A binder for this site had to solve two chemical problems at once: covering nonpolar side chains, and finding partners for the acidic groups and exposed backbone beside them. The target was a DUF4325 domain-containing protein from Planctomycetia, possibly a single domain of it, and the binder was a nanobody. All structures and binding changes described here were computed, not measured.

Target sequence: MTPIRVVELIGPVCVDPEDGAVLCQQTHTALAQGACAILDFSGVRTLTSSFLNSAVSCLFANFSVDALSQRLNWTGLDSTDEKLVHLVLKNAARYYNATPDQQAAILSASNRALED

Starting nanobody, numbered sequentially rather than by an antibody scheme: QVQLVESGGGLVQAGGSLRLSCAASGFSVSTANMAWYRQAPGKEREWVAAIYGSTGYTKYADSVKGRFTISRDNAKNTVYLQMNSLKPEDTAVYYCYVYLDTAYWGQGTQVTVSA

In the starting model, nanobody framework residues Tyr37, Trp47 and Trp105 lay along the target's Val7 to Pro12. The CDR2 loop reached toward Glu18, Asp19 and Val22, while CDR1 and CDR3 approached Gln26. This design was the first lead, and each mutant was built from the current lead and compared with it.

## Mutant 1

Introducing asparagine 33 to methionine and tyrosine 99 to glutamate lowered the predicted affinity. Asn33, in CDR1, had touched target Leu9 and hydrogen-bonded to Gln26. Tyr99, in CDR3, had rested against target Ile4 and Gln26 and hydrogen-bonded to the Thr2 backbone. The mutant could not be placed reliably on the target, so its own contacts were unknown.

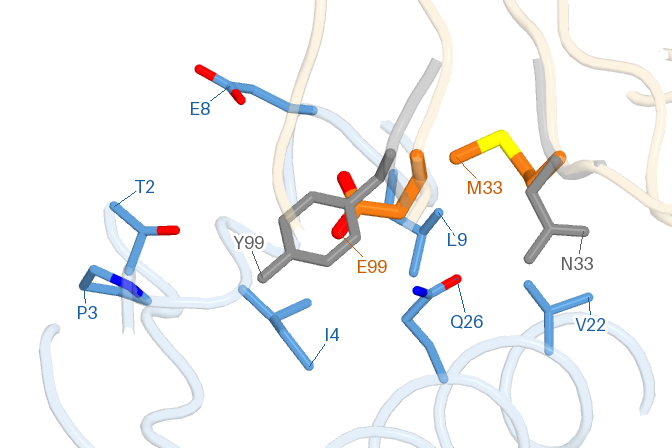
Asparagine 33 to methionine and tyrosine 99 to glutamate, overlaid on the lead's pose near target Ile4, Leu9 and Gln26, with old side chains gray, new ones orange and target residues blue. Here and below, any dashes link polar atoms that lie close in one sampled model; the text counts only contacts that most of the models share.

## Mutant 2

With tyrosine 52 to glutamate and tyrosine 57 to aspartate, both in CDR2, the mutant was predicted to bind less tightly. Tyr52 had covered target Leu9 and Val22 and hydrogen-bonded to the Leu9 backbone, while Tyr57 had leaned on Glu18 and hydrogen-bonded to Asp19. No dependable pose emerged, perhaps because the new carboxylates would repel that acidic pair.

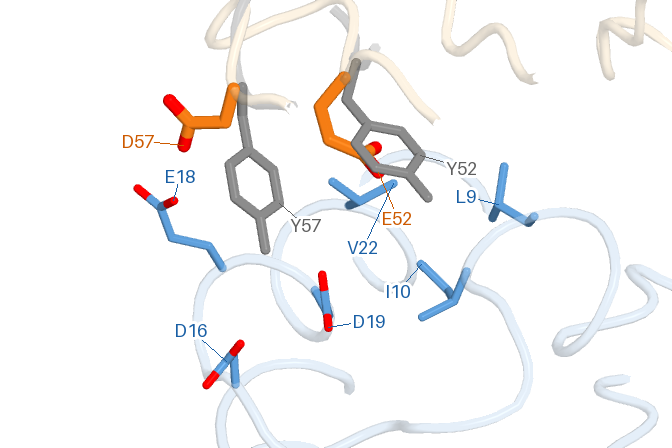
Tyrosine 52 to glutamate and tyrosine 57 to aspartate, overlaid on the lead's pose near target Leu9, Glu18 and Asp19.

## Mutant 3

Asparagine 33 to threonine with lysine 59 to arginine likely disfavored complex formation in the model. Lys59, in CDR2, had formed a salt bridge with target Asp19 and hydrogen-bonded to the backbone of Ile10 and Val13. Arginine kept the charge but may have fitted poorly, although losing Asn33 could equally explain the uncertain pose.

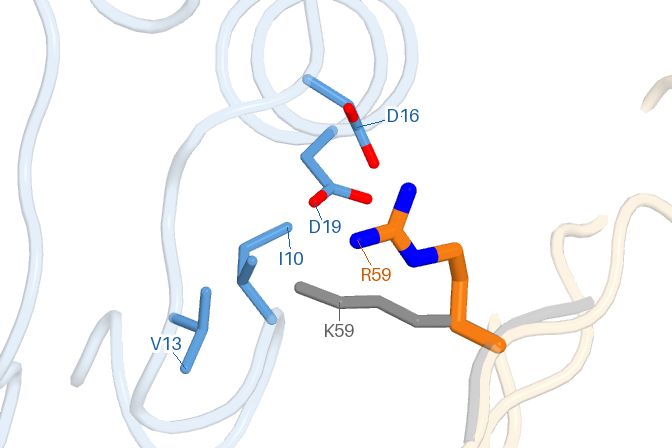
Lysine 59 to arginine, overlaid on the lead's pose near target Ile10, Val13 and Asp19.

## Mutant 4

With lysine 59 to isoleucine and leucine 100 to isoleucine applied, predicted binding was reduced. Leu100, in CDR3, had only grazed target Gln26. The pose was unresolved, but position 59 seemed the likelier cause, since an isoleucine side chain offers neither charge nor hydrogen bonds.

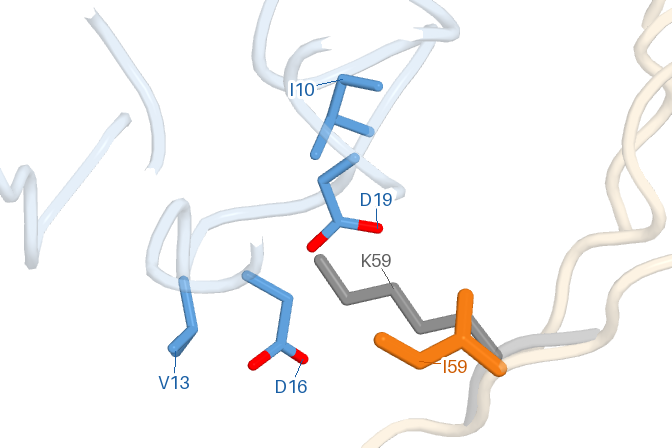
Lysine 59 to isoleucine, overlaid on the lead's pose near target Ile10, Val13 and Asp19.

## Mutant 5

Introducing tyrosine 52 to tryptophan and tyrosine 99 to arginine lowered the computed affinity. No trustworthy pose resulted. The larger ring might have crowded target Leu9 and Val22, and arginine would have brought charge to nonpolar Ile4.

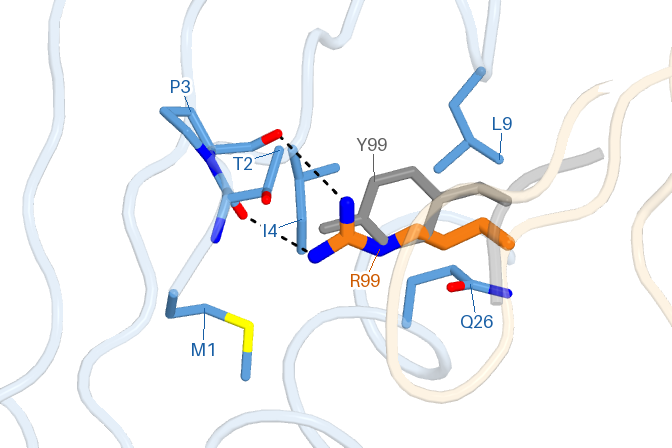
Tyrosine 99 to arginine, near target Thr2, Ile4 and Gln26.

## Mutant 6

The mutant combining methionine 34 to proline and tyrosine 52 to tryptophan was expected to bind less tightly. Its placement was uncertain. Met34 had made no lasting target contact, but proline could have distorted CDR1, so the tryptophan could not be blamed alone.

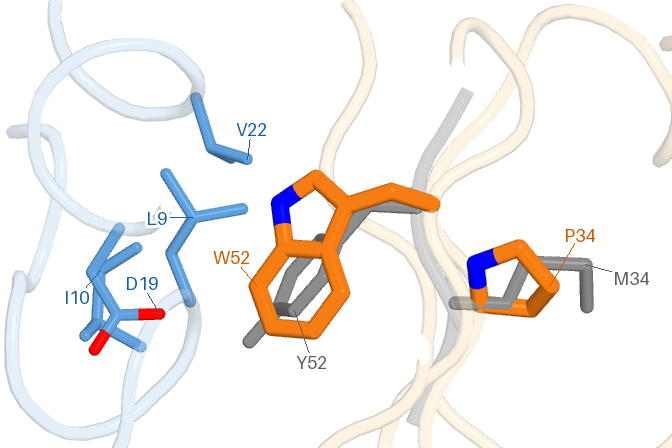
Tyrosine 52 to tryptophan and methionine 34 to proline, overlaid on the lead's pose near target Leu9 and Val22.

## Mutant 7

Tyrosine 52 to leucine likely disfavored the modelled complex. This single mutation was enough to leave the pose in doubt. Leucine is nonpolar like target Leu9 and Val22, so the position apparently needed something more, perhaps tyrosine's shape or its hydrogen bond to the backbone.

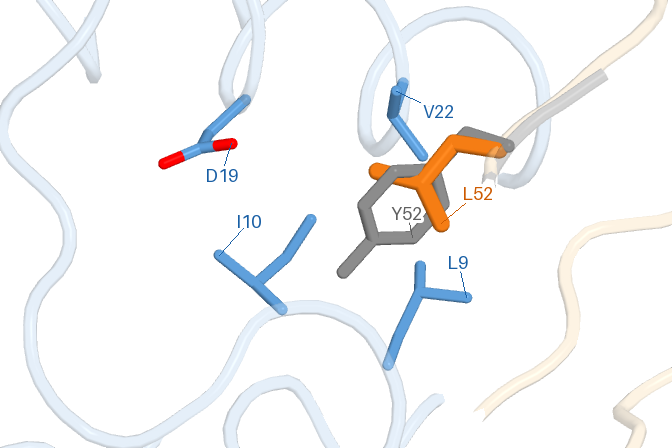
Tyrosine 52 to leucine, near target Leu9 and Val22.

## Mutant 8

With asparagine 33 to aspartate and leucine 100 to arginine applied, computed binding was reduced. Both positions had been near target Gln26, where new charges might have been costly to bury. Without a reliable pose, that remained conjecture.

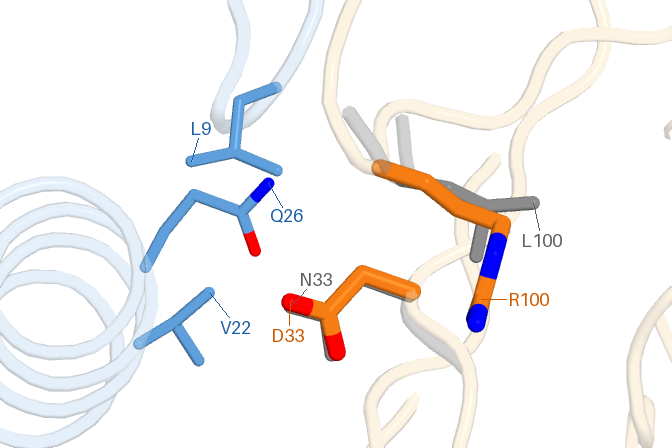
Asparagine 33 to aspartate and leucine 100 to arginine, near target Leu9, Val22 and Gln26.

## Mutant 9

Introducing tyrosine 52 to glycine and tyrosine 57 to histidine lowered the predicted affinity. The model found no convincing arrangement. Glycine left no side chain to cover target Leu9 and Val22, which may have masked any effect of histidine beside Asp19.

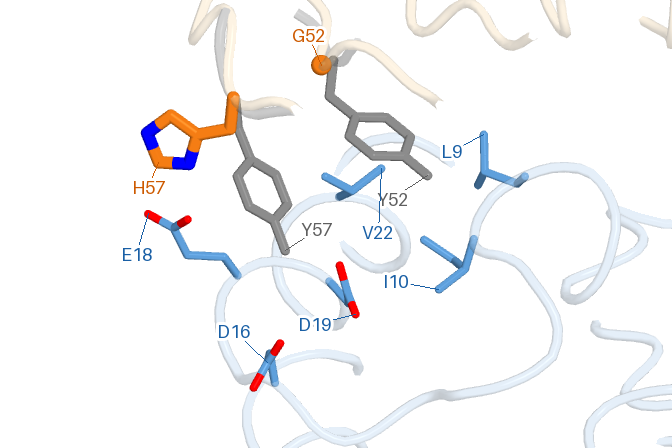
Tyrosine 52 to glycine and tyrosine 57 to histidine, overlaid on the lead's pose near target Leu9, Asp19 and Val22.

## Mutant 10

Carrying asparagine 33 to serine and aspartate 101 to leucine, this mutant was predicted to bind less tightly. Asp101, in CDR3, had merely brushed target Thr2. Serine may have been too short to reach Gln26, but the pose was unsettled and Asn33 was never mutated alone.

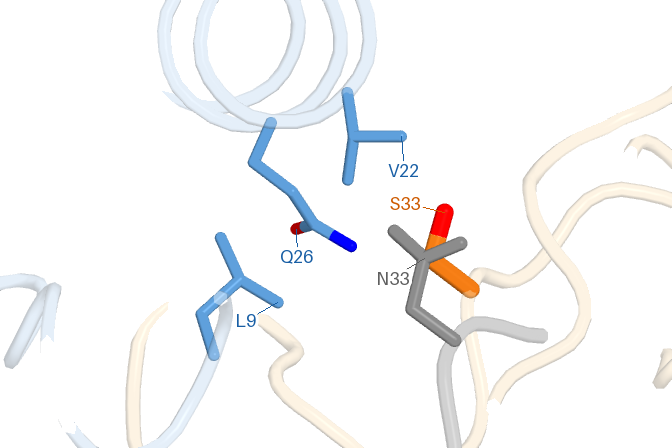
Asparagine 33 to serine, near target Leu9 and Gln26.

## Mutant 11

Tyrosine 52 to glutamate with leucine 100 to isoleucine likely disfavored association in the model. Although Tyr57 was intact, the pose was again unreliable. Exchanging a ring for a charge against target Leu9 and Val22 seemed the more disruptive mutation.

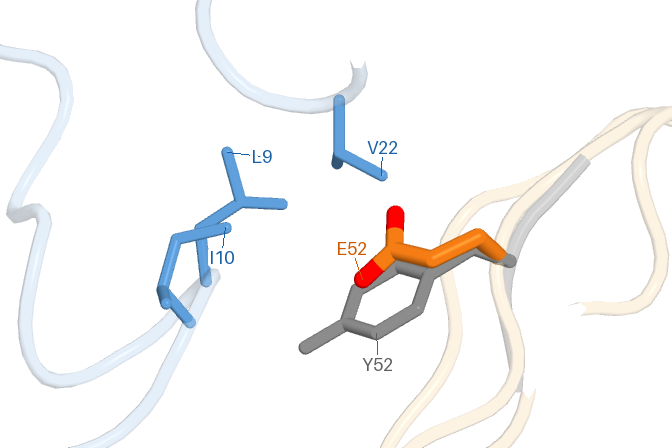
Tyrosine 52 to glutamate, overlaid on the lead's pose near target Leu9, Ile10 and Val22.

## Mutant 12

With tyrosine 99 to tryptophan and alanine 103 to serine applied, predicted binding was reduced. Ala103, in CDR3, had made only marginal contact with target Glu8. Tryptophan may have been too bulky between Ile4 and Gln26, though no firm pose confirmed this.

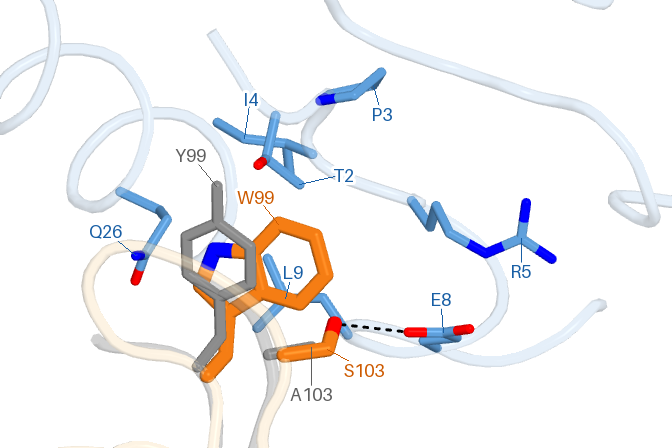
Tyrosine 99 to tryptophan and alanine 103 to serine, near target Ile4, Glu8 and Gln26.

## Mutant 13

Introducing tyrosine 99 to glutamate lowered the modelled affinity. The pose became uncertain even with Asn33 retained. Glutamate removed both the ring beside target Ile4 and the hydroxyl that presumably bonded to Thr2, and either loss, or the added charge, could have mattered.

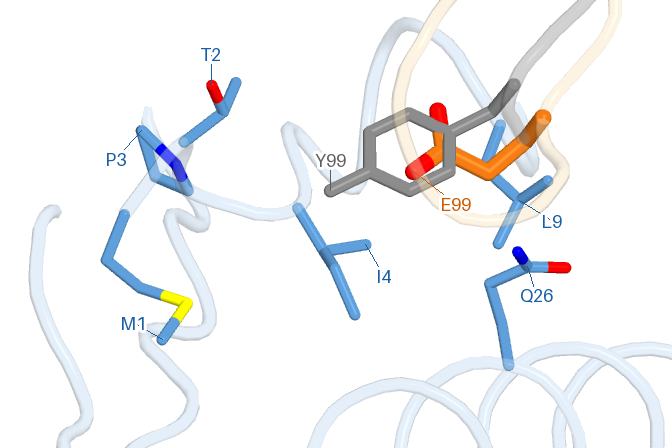
Tyrosine 99 to glutamate, near target Thr2, Ile4 and Gln26.

## Mutant 14

Taken alone, tyrosine 99 to phenylalanine was predicted to tighten binding. Phe99 lost the hydrogen bond to target Thr2 but stayed against Ile4 and Gln26, and the nanobody's Tyr57 gained packing against Asp19. The hydroxyl was therefore dispensable. Given the glutamate, arginine and tryptophan mutants, the position appeared to suit an uncharged ring of moderate size. This mutant became the current lead.

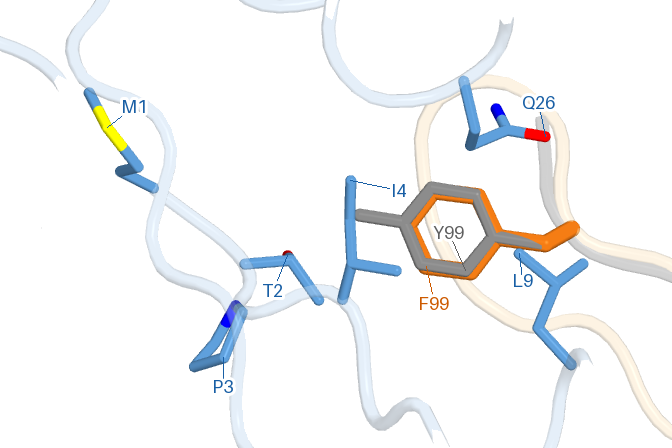
Tyrosine 99 to phenylalanine, near target Thr2, Ile4 and Gln26.

## Mutant 15

Serine 54 to aspartate with tyrosine 57 to arginine likely favored complex formation in the model. Position 54, in CDR2, made no persistent target contact before or after. Arg57 still lay against target Glu18 and replaced tyrosine's packing and hydrogen bond at Asp19 with a salt bridge. Complementary charge was a plausible explanation, consistent with the aspartate in mutant 2, although neither mutation was tested alone. Both were carried into the current lead.

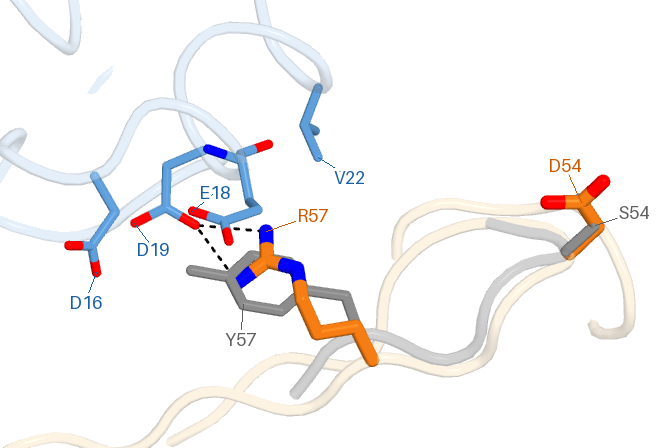
Tyrosine 57 to arginine and serine 54 to aspartate, near target Glu18 and Asp19.

## Mutant 16

With tyrosine 52 to arginine and threonine 102 to asparagine applied, predicted binding was greatly reduced. In the current lead, Tyr52 had met target Val22 and the Leu9 backbone, while Thr102, in CDR3, had touched and hydrogen-bonded to Thr2. No credible pose remained. Positive charge may have been misplaced beside nonpolar Val22, though the mutation at 102 could also have contributed.

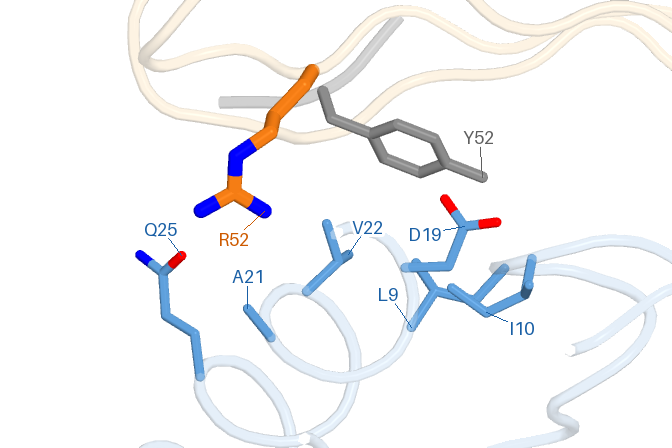
Tyrosine 52 to arginine, overlaid on the lead's pose near target Leu9, Asp19 and Val22.

## Mutant 17

Introducing tyrosine 97 to glycine and leucine 100 to methionine raised the predicted affinity. Tyr97, in CDR3, had rested on target Glu8 and Leu9, whereas Gly97 made no lasting contact. Met100 kept the backbone hydrogen bond to Gln26 that Leu100 made in the current lead.

Elsewhere, the nanobody's Trp47 gained packing against Glu8 and a hydrogen bond to its backbone, Arg57 added a salt bridge to Glu18, and Phe99 left Ile4. Removing a bulky ring may have let the surfaces settle differently, but methionine's share could not be separated. Both mutations were kept.

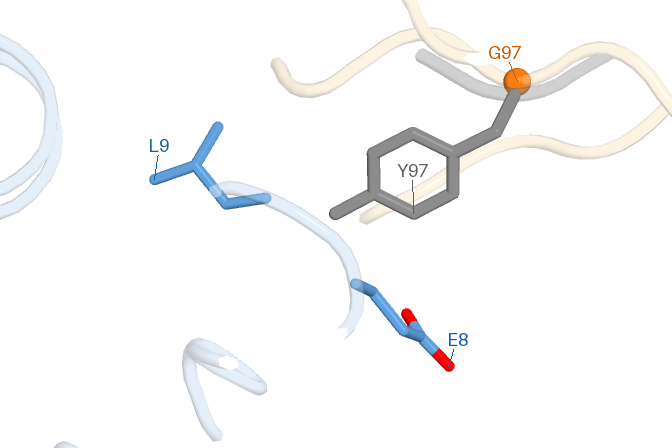
Tyrosine 97 to glycine, near target Glu8 and Leu9.

## What the target favored

Mutant 17 was the best design overall, with a confidently modelled interface and far better predicted binding than the start. It carried Asp54, Arg57, Gly97, Phe99 and Met100.

Final sequence: QVQLVESGGGLVQAGGSLRLSCAASGFSVSTANMAWYRQAPGKEREWVAAIYGDTGRTKYADSVKGRFTISRDNAKNTVYLQMNSLKPEDTAVYYCGVFMDTAYWGQGTQVTVSA

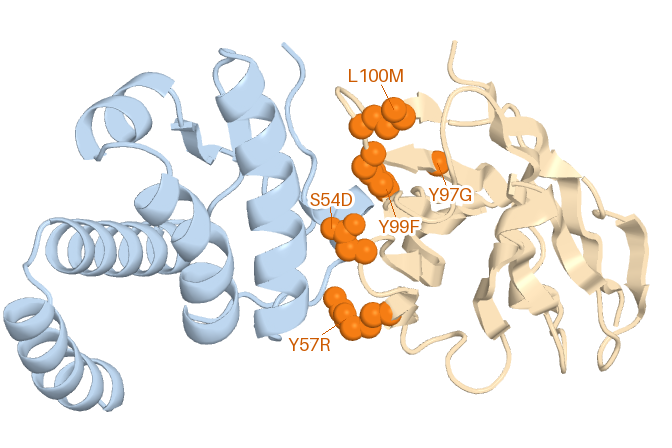
The final complex, with the target pale blue, the nanobody pale orange and side chains that differ from the start as orange spheres.

The predictions favored aromatic side chains along the target's Glu8 to Pro12. Nanobody Trp47 spanned this stretch, Tyr37 and Trp105 met Glu8, and Phe99 finally rested on Glu8 and Leu9. Tyr52 covered Leu9 and Val22 while bonding to the backbone, and every mutant that replaced it fared worse.

At the target's acidic patch, the predictions favored positive charge: Arg57 paired with Glu18 and Asp19, and Lys59 with Asp19 and the backbone of Ile10 and Val13. At the edge, Thr102 touched Thr2, and position 100 reached Gln26 through its backbone.

The predictions argued against replacing Tyr52 or putting charge at 99. From paired mutations only, they also cautioned against altering Lys59 or Asn33, placing an acid at 57, or enlarging 99 to tryptophan. More contact at a single position was not always favored, since the best design had given up both the hydroxyl at 99 and the ring at 97.